Researcher: The target is a transcriptional regulator from Moraxellaceae, possibly just one domain: MQPIRVTYNQACELLSIKRDALRQLVQKDPAFPKPYKQGSTRQAPVYFDYADLVAWHNNQKATNSEMEA

The starting antibody Fv, numbered sequentially along each chain, is: VH: QVQLQQPGAELVKPGASVRLSCKASGYDFTNSFMYWVRQRPGQGLQSIGGIFPYSGRTNFNERFKTKATLTVDKSSSIAYLQLNSLTSEDSAVYYCTRLFILRSGWLFPYWGQGTLVTVSA VL: DIQMTQTTSSLSASLGDRVTISCRASQDISNLLNWYQQKPDGTVKLLIYYASNLRSGVSSRFSGSGSGTDYSLTIKNLEQEDIATYFCQQGKSLHGTFGGGTKLEIK

Predicted structure:
């Protein structure tokens, strides 16, 4: 079963990267999905949409393949 | 084959707005970042900003935040650049281009032919 | 913003020559430097990426070199089709800043 949303740590596991690298992607890659909070408090959980992460990954695969061709 | 088709020219009056189109084909338009670049006569290339069609999220060069609006029509694979409150300073060639963000950095491997915008100067 | 400088705005050379076009960044860009050719009709294409990687389908007469802040594009055995303006572009930061261009003419 594929999740609908994932936590910050789950996104790291899915992408096989560390938290610092994910933070850099969120801050510096304009195509990378924007995380959202479930709630308005500072401690509210932060999530990514799973489908958005997959779409970003597919863009990365496609662009790498196009450059290698 | 990747193609980015742009109209060749637009003639507009000062104070008006214009919407430039970029028709994409030969790739997954929805999942590829589209950027816009300006070239004034006799000058270099200047990035305006871009849009990721999947999300509609935009990324603007600060100089263009109030001048330009970026939209897409995903079903037709068309990207749009709207320029507002035109002056003679806006007369330029406007390119659409695909932005690739790779480990080797930001690069622009595919370009439209450009649209020459002439503001009645 | 990272500023890109091409101090030579125009350059004349003969068919068969070797020319080198220079590009300097205002700060270290760690080889994240690309080269583009703009033909007189306005057509733009990517030639070189990551300082020295030749784009597939681009003539091996083109090569790139450099590191840190200083980069060069070399064109050997100049041909008539090389009449164009050449731009460098840094790929390290947002929006990818372009150099001012170097116009190449064949005399």
């Amino acid at each position: 079963m594929q999740p609908i949303r994932v936590t910050y740590n789950q996104a790291c596991e899915l992408l096989s990267i560390k938290r610092d690298a994910l933070r850099q992607l969120v801050q510096k890659d304009p195509a990378f999905p924007k995380p959202y909070k479930q709630g308005s408090t500072r401690q509210a959980p932060v999530y990514f949409d799973y489908a958005d992460l997959v779409a970003w990954h597919n863009n990365q695969k496609a662009t790498n393949s196009e450059m290698e061709a | 084959q990747v193609q980015l088709q742009q109209p060749g020219a637009e003639l507009v009056k000062p104070g008006a707005s214009v919407r430039l189109s970029c028709k994409a084909s030969g790739y997954d338009f929805t999942n590829s970042f589209m950027y816009w670049v300006r070239q004034r006569p006799g000058q270099g290339l200047q990035s305006i900003g871009g849009i990721f069609p999947y999300s509609g999220r935009t990324n603007f060069n600060e100089r263009f935040k109030t001048k330009a609006t970026l939209t897409v029509d995903k079903s037709s694979s068309i990207a749009y650049l709207q320029l507002n409150s035109l002056t003679s300073e806006d007369s330029a060639v406007y390119y659409c281009t695909r932005l690739f963000i790779l480990r080797s950095g930001w690069l622009f491997p595919y370009w439209g032919q450009g649209t020459l915008v002439t503001v009645s100067a | 913003d990272i500023q890109m400088t091409q101090t030579t705005s125009s350059l004349s050379a003969s068919l068969g020559d070797r020319v080198t076009i220079s590009c300097r960044a205002s700060q270290d860009i760690s080889n994240l430097l690309n080269w583009y050719q703009q033909k007189p009709d306005g057509t733009v294409k990517l030639l070189i990426y990551y300082a020295s990687n030749l784009r597939s389908g681009v003539s091996s007469r083109f090569s790139g070199s450099g590191s840190g802040t200083d980069y060069s594009l070399t064109i050997k055995n100049l041909e008539q089709e090389d009449i164009a303006t050449y731009f460098c572009q840094q790929g390290k930061s947002l929006h990818g800043t372009f150099g001012g261009g170097t116009k190449l003419e064949i005399k």

Modeller: All the structures and effects we discuss are computed predictions, untested by experiment.

Researcher: Would you expect heavy P109I to help this binder engage the target?

Modeller: No, it should hinder engagement. Heavy Pro109, in CDR-H3, rests against target Met67, while the isoleucine candidate has no reliable pose. Proline's rigidity may help shape the loop.

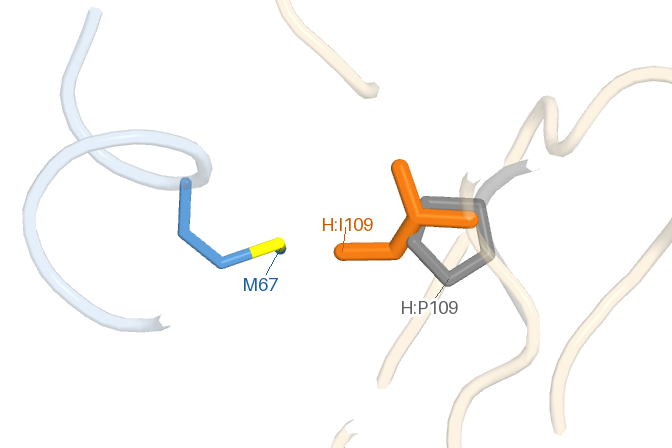
Heavy P109I near target Met67, with the old side chain gray, the new one orange and target residues blue. Dashes in these pictures mark polar contacts in a single prediction; only those that persist from model to model count as bonds in the text.

Researcher: Does heavy R57N + I101V bring about stronger predicted binding than the parent sequence?

Modeller: Yes, much stronger, so this becomes the parent sequence. In CDR-H2, Asn57 gives up arginine's hydrogen bond to the target's Phe32 backbone and only grazes Lys34. In CDR-H3, Val101 keeps isoleucine's contact with target Asp29 and backbone bond to Gln60, but leaves Pro30. Heavy Leu99 now meets that proline, heavy Trp106 bonds to the target's Lys28 backbone, and heavy Phe52 reaches target Asn59. The loops may settle better, though neither substitution can be credited alone.

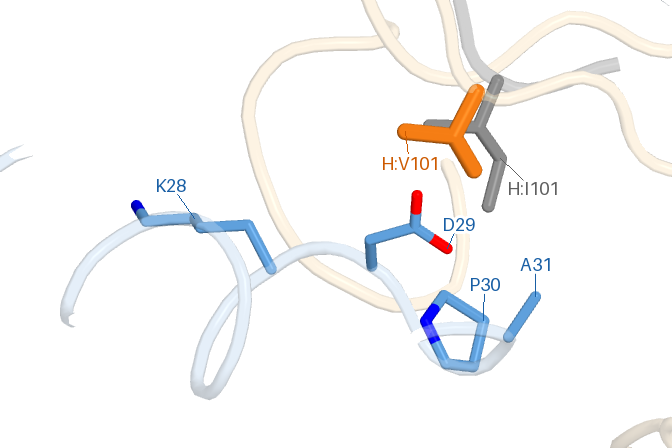
Heavy I101V beside target Lys28, Asp29, Pro30 and Ala31.

Researcher: Would ordering heavy S55N be expected to give me a better binder?

Modeller: Yes, a better one is predicted, and it carries forward. Heavy Ser55 in CDR-H2 has no lasting contact, whereas asparagine hydrogen-bonds to target Asp52. The longer amide probably reaches a carboxylate that serine cannot.

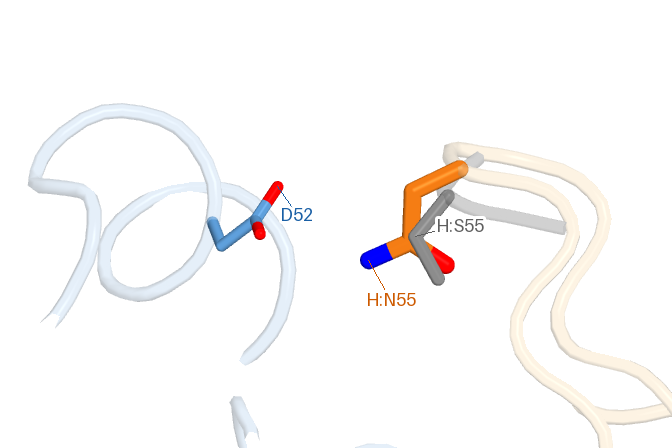
Heavy S55N beside target Asp52.

Researcher: Would you expect light S52K to help?

Modeller: No, predicted engagement seems unaffected, so the parent sequence stays. Neither serine nor lysine makes steady target contact from this CDR-L2 position.

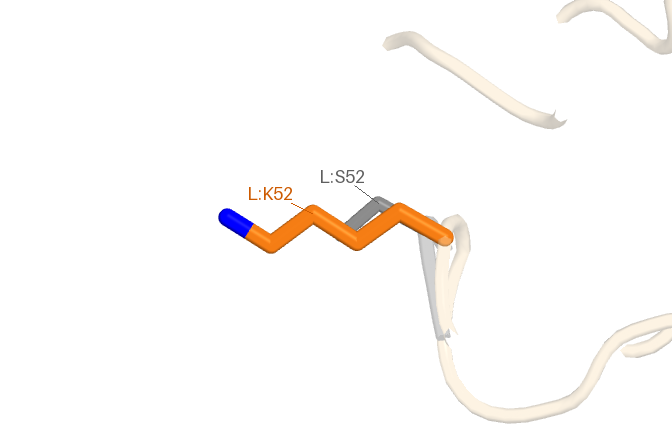
Light S52K, with no target residue near enough to draw.

Researcher: Does heavy L99Q + V101L + W106Y strengthen predicted binding?

Modeller: No, it weakens sharply, leaving no trustworthy pose. In the parent sequence, these CDR-H3 residues cover target Asp29 and Pro30 and bond to Gln60 and the Lys28 backbone. Added polarity and altered shapes could spoil that fit, but the individual effects are unresolved.

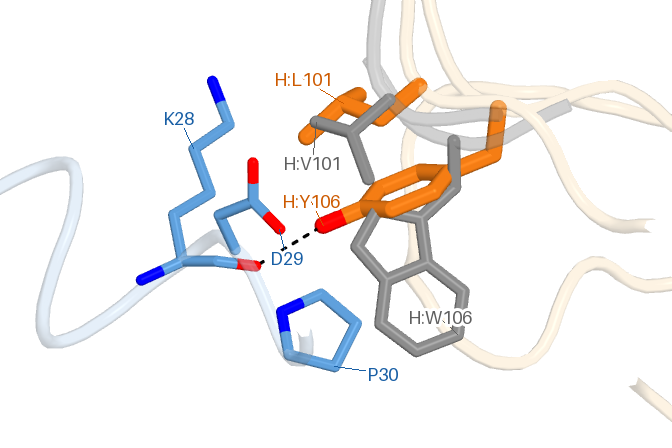
Heavy V101L and W106Y near target Lys28, Asp29 and Pro30.

Researcher: Would ordering heavy S104G + light K92Y improve my predicted binder?

Modeller: No, it should be about equivalent, and is not kept. Neither serine nor glycine at heavy 104 holds a target contact, and light 92 merely brushes target Lys28 as either lysine or tyrosine.

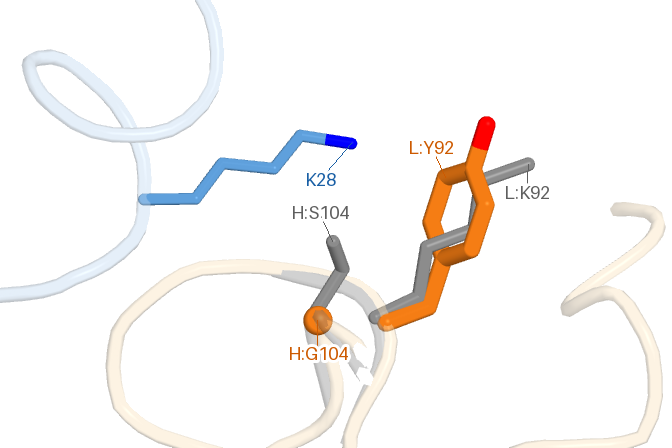
Light K92Y and heavy S104G, with target Lys28.

Researcher: Would you expect heavy N57Q + N59V + S104L to help engagement?

Modeller: Yes, it should help, and this is the new parent sequence. Heavy Asn57 has no steady contact, but the longer Gln57 hydrogen-bonds to the target backbone at Pro30, Phe32 and Lys34 and lies against Lys34. Heavy Val59 keeps asparagine's contact with Pro30, now with a nonpolar side chain. Heavy Leu104 reaches target Gln24, Leu25 and Lys28, which serine does not. Any of these could contribute.

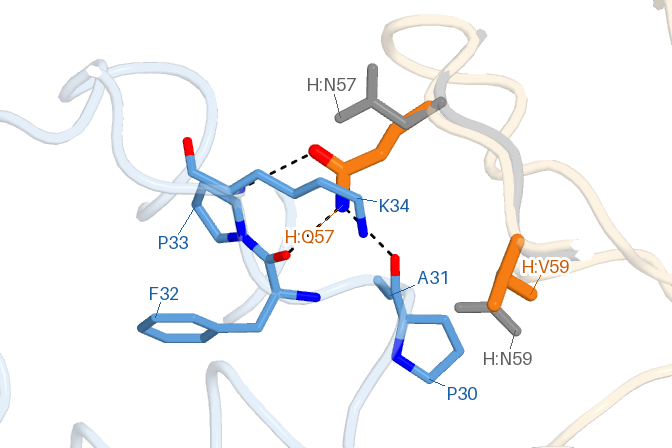
Heavy N57Q and N59V beside the target loop from Pro30 to Lys34.

Researcher: Does heavy F52M + heavy T58Y + light Y49F bring stronger predicted binding?

Modeller: No, it weakens. Heavy Phe52 spans target Ala31, Ala55 and Asn59, while methionine retains only Ala31. Heavy 58 still skims target Lys34, and light 49, in the framework, still meets Met67. Losing the broad ring is a plausible cause, though not an isolated one.

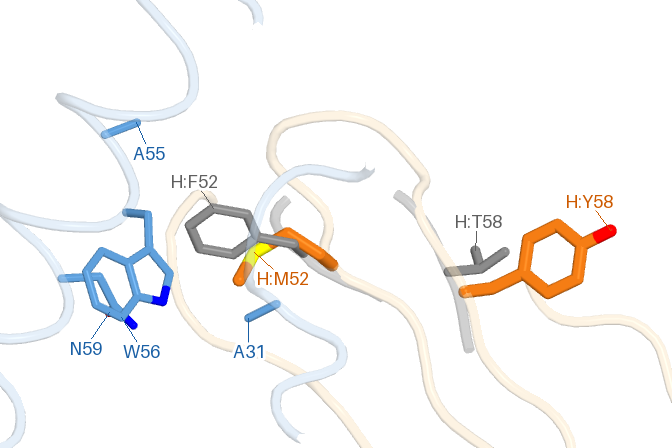
Heavy F52M and T58Y, with target Ala31, Ala55, Trp56 and Asn59.

Researcher: Would ordering heavy Y54V + N55Y + L99Y give a better predicted binder?

Modeller: No, a far worse one, with no dependable pose. In the parent sequence, heavy Tyr54 lies on target Ala55, heavy Asn55 bonds to Asp52 and heavy Leu99 touches Pro30. Shrinking the first and enlarging the others may disrupt both patches.

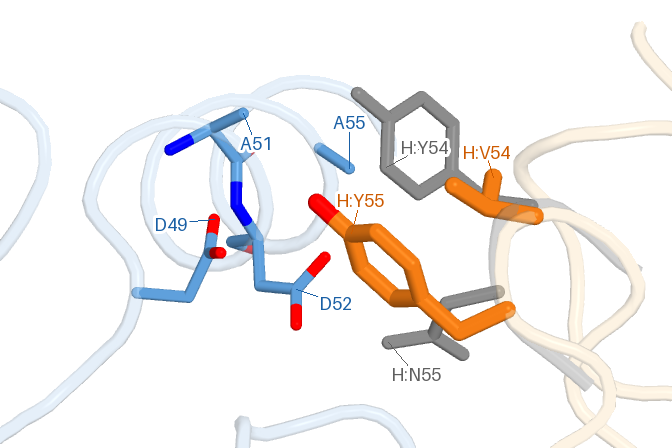
Heavy N55Y and Y54V, laid onto the earlier pose, near target Asp49, Ala51, Asp52 and Ala55.

Researcher: Would you expect heavy L102S to help?

Modeller: No, it should hinder engagement. Heavy Leu102 sits against Thr63 and Met67 on a target helix, and serine loses both. Heavy Leu104 also leaves target Gln24 and Leu25, suggesting that nonpolar bulk at 102 steadies the neighbouring loop too.

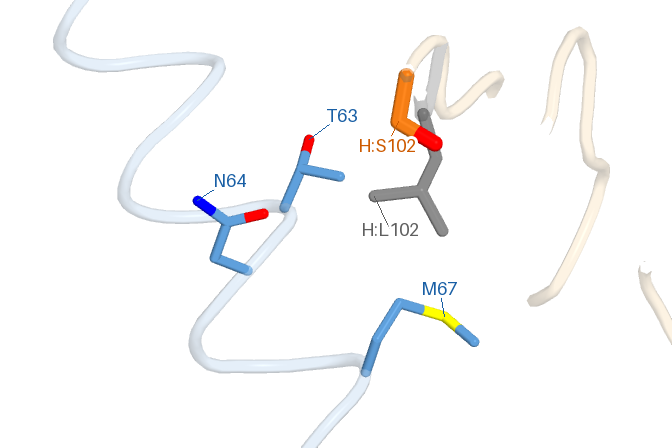
Heavy L102S beside target Thr63, Asn64 and Met67.

Researcher: Does heavy T58E + V101H + Y110M strengthen predicted binding?

Modeller: No, it weakens greatly. Heavy His101 keeps valine's contacts and adds a hydrogen bond to target Asp29, but heavy Met110 loses tyrosine's bond to Glu66, and heavy Glu58 loses threonine's glancing contact with Lys34. Heavy Leu104 also leaves target Gln24 and Leu25, and light Leu94 leaves Lys28. The added bond apparently cannot offset these losses.

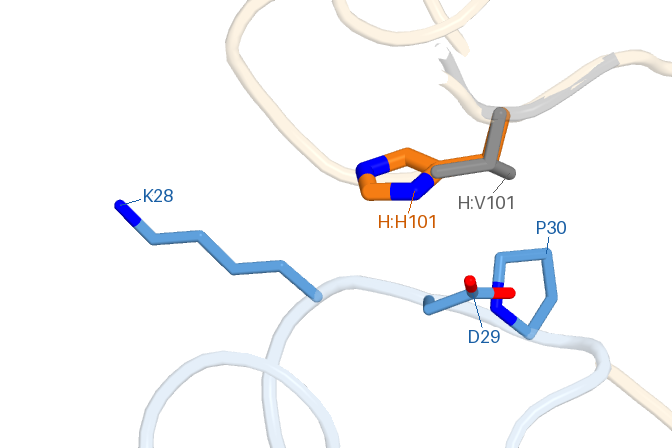
Heavy V101H beside target Lys28, Asp29 and Pro30.

Researcher: Would ordering heavy N31Q + Q57W + L102M improve the predicted binder?

Modeller: No, it should be worse. Heavy Gln31, in CDR-H1, keeps the backbone bond to target Asn59 and adds a bond to Glu66, while heavy Met102 adds target Asn64 to leucine's contacts. However, heavy Trp57 lies on target Pro33 and Lys34 without glutamine's backbone bonds, and heavy Phe52 and Tyr54 leave Ala55. Those losses probably outweigh the gains.

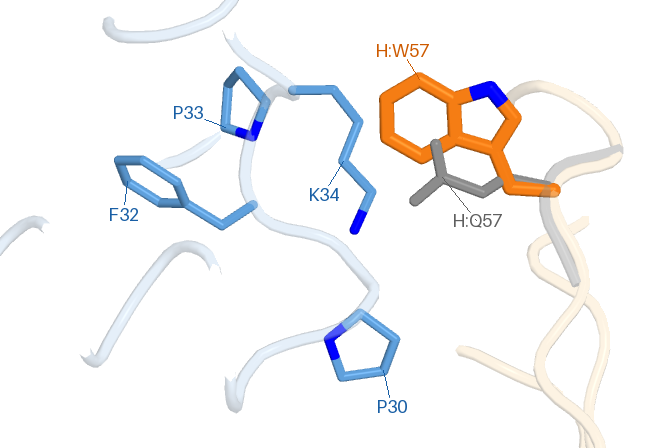
Heavy Q57W, with the old binder laid onto the new pose, near target Pro30, Phe32, Pro33 and Lys34.

Researcher: Would you expect heavy N31D + Q57S to help?

Modeller: No, it should hinder engagement severely. Heavy Asp31 keeps the backbone bond to target Asn59, but heavy Ser57 only grazes Pro30, presumably too short for glutamine's bonds. Heavy Phe52 loses target Ala55 and Asn59, and the bond to target Asp52 passes from heavy Asn55 to Tyr54. The new negative charge may also matter.

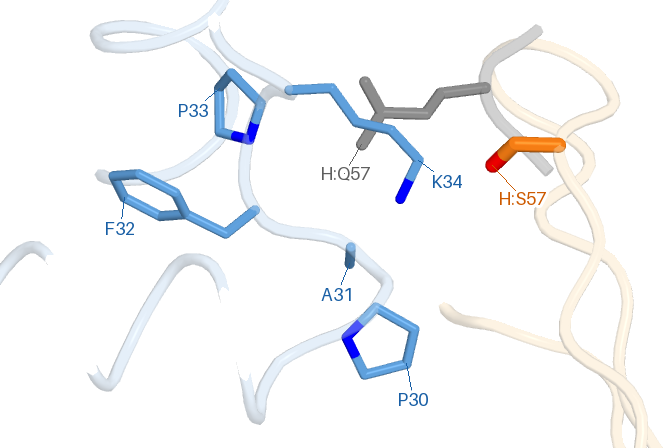
Heavy Q57S beside the target loop from Pro30 to Lys34.

Researcher: Does heavy F100H bring stronger predicted binding than the parent sequence?

Modeller: No, it weakens. Heavy Phe100 covers target Thr63, Glu66 and Met67. Histidine trades Glu66 for hydrogen bonds to Gln60 and Asn64, while heavy Asn55 loses target Asp52 and heavy Gln57 loses its bond to Lys34. The polar ring may shift the binder at CDR-H2's expense.

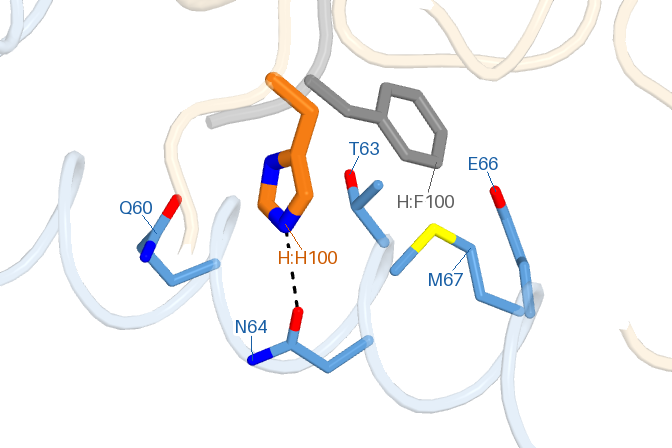
Heavy F100H among target Gln60, Thr63, Asn64, Glu66 and Met67.

Researcher: Would ordering heavy R98W + W106E + P109D give a better predicted binder?

Modeller: No, a much worse one, without a credible pose. This candidate removes heavy Arg98's salt bridge to target Glu66 and puts carboxylates where heavy Trp106 and Pro109 meet target Pro30 and Met67. Charge probably suits those nonpolar partners poorly.

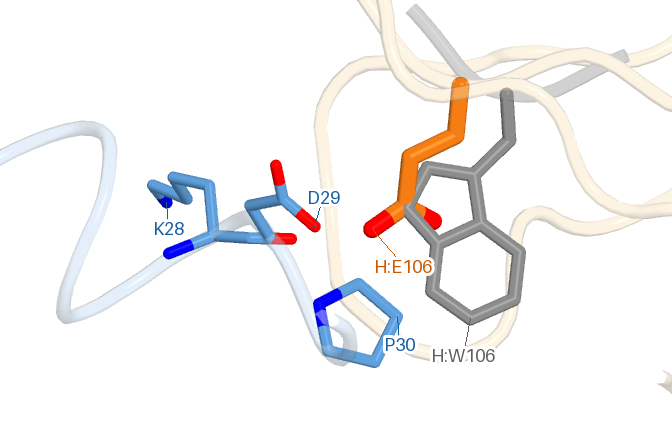
Heavy W106E near target Lys28, Asp29 and Pro30.

Researcher: Would you expect heavy F52V + heavy R98K + light L94Y to help?

Modeller: No, it should hinder engagement badly, and no pose is convincing. Valine lacks heavy Phe52's breadth, lysine may not reproduce heavy Arg98's pairing with target Glu66, and tyrosine is bulkier than light Leu94, which touches target Lys28. Which matters most is unclear.

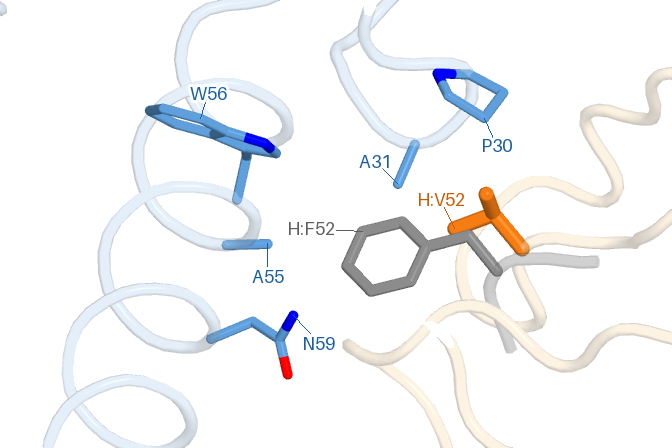
Heavy F52V near target Pro30, Ala31, Ala55, Trp56 and Asn59.

Researcher: Does heavy F33Y + V101T strengthen predicted binding?

Modeller: No, it falls steeply. Heavy Tyr33 keeps phenylalanine's contacts with target Pro30 and Ala31. Heavy Thr101 gains a hydrogen bond to Asp29 and touches Pro30, but loses valine's backbone bond to Gln60. Burying hydroxyls may be costly, though the contacts hardly explain so large a drop.

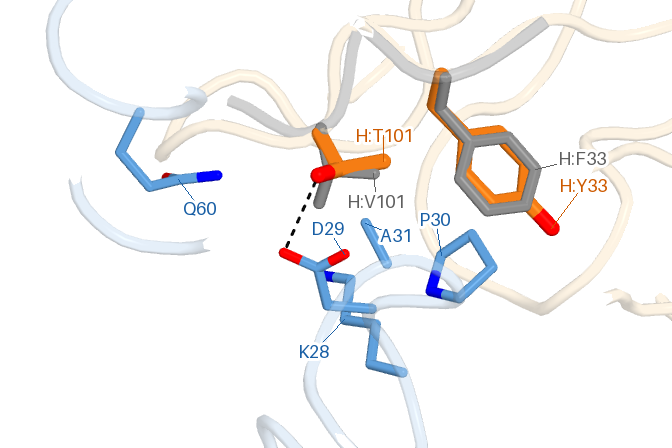
Heavy V101T and F33Y, with target Lys28, Asp29, Pro30, Ala31 and Gln60.

Researcher: Which candidate is best overall?

Modeller: The one carrying heavy S55N + R57Q + N59V + I101V + S104L, which has a confident modelled interface and is predicted to bind far better than the start: VH: QVQLQQPGAELVKPGASVRLSCKASGYDFTNSFMYWVRQRPGQGLQSIGGIFPYNGQTVFNERFKTKATLTVDKSSSIAYLQLNSLTSEDSAVYYCTRLFVLRLGWLFPYWGQGTLVTVSA VL: DIQMTQTTSSLSASLGDRVTISCRASQDISNLLNWYQQKPDGTVKLLIYYASNLRSGVSSRFSGSGSGTDYSLTIKNLEQEDIATYFCQQGKSLHGTFGGGTKLEIK

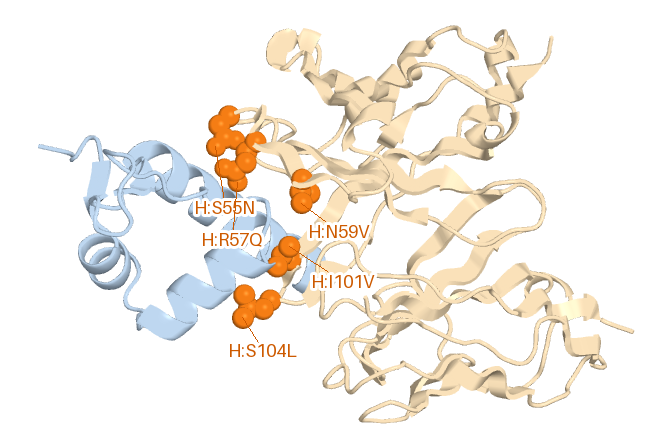
The final complex, with the target pale blue, the binder pale orange and side chains that differ from the start as orange spheres.

Researcher: What does this target want from a binder?

Modeller: The predictions favor nonpolar cover on two patches. Around target Asp29, Pro30 and Ala31, that comes from heavy Phe33, Phe52, Val59, Leu99, Val101 and Trp106. Around target Thr63 and Met67, it comes from heavy Phe100, Leu102, Leu107 and Pro109, with light Tyr49. Heavy Leu104 extends the cover to target Gln24 and Leu25.

They also favor polar side chains with the reach to meet a partner: heavy Asn55 for target Asp52, heavy Gln57 for the loop backbone, and heavy Arg98 and Tyr110 for Glu66. Single substitutions support only Asn55, Phe100, Leu102 and Pro109; the rest is inferred from contacts and combined changes.

They argue against shrinking heavy Phe52, replacing heavy Pro109, or putting polar groups on the nonpolar patches, even for a new hydrogen bond. Substitutions that stay clear of the target appear to offer little.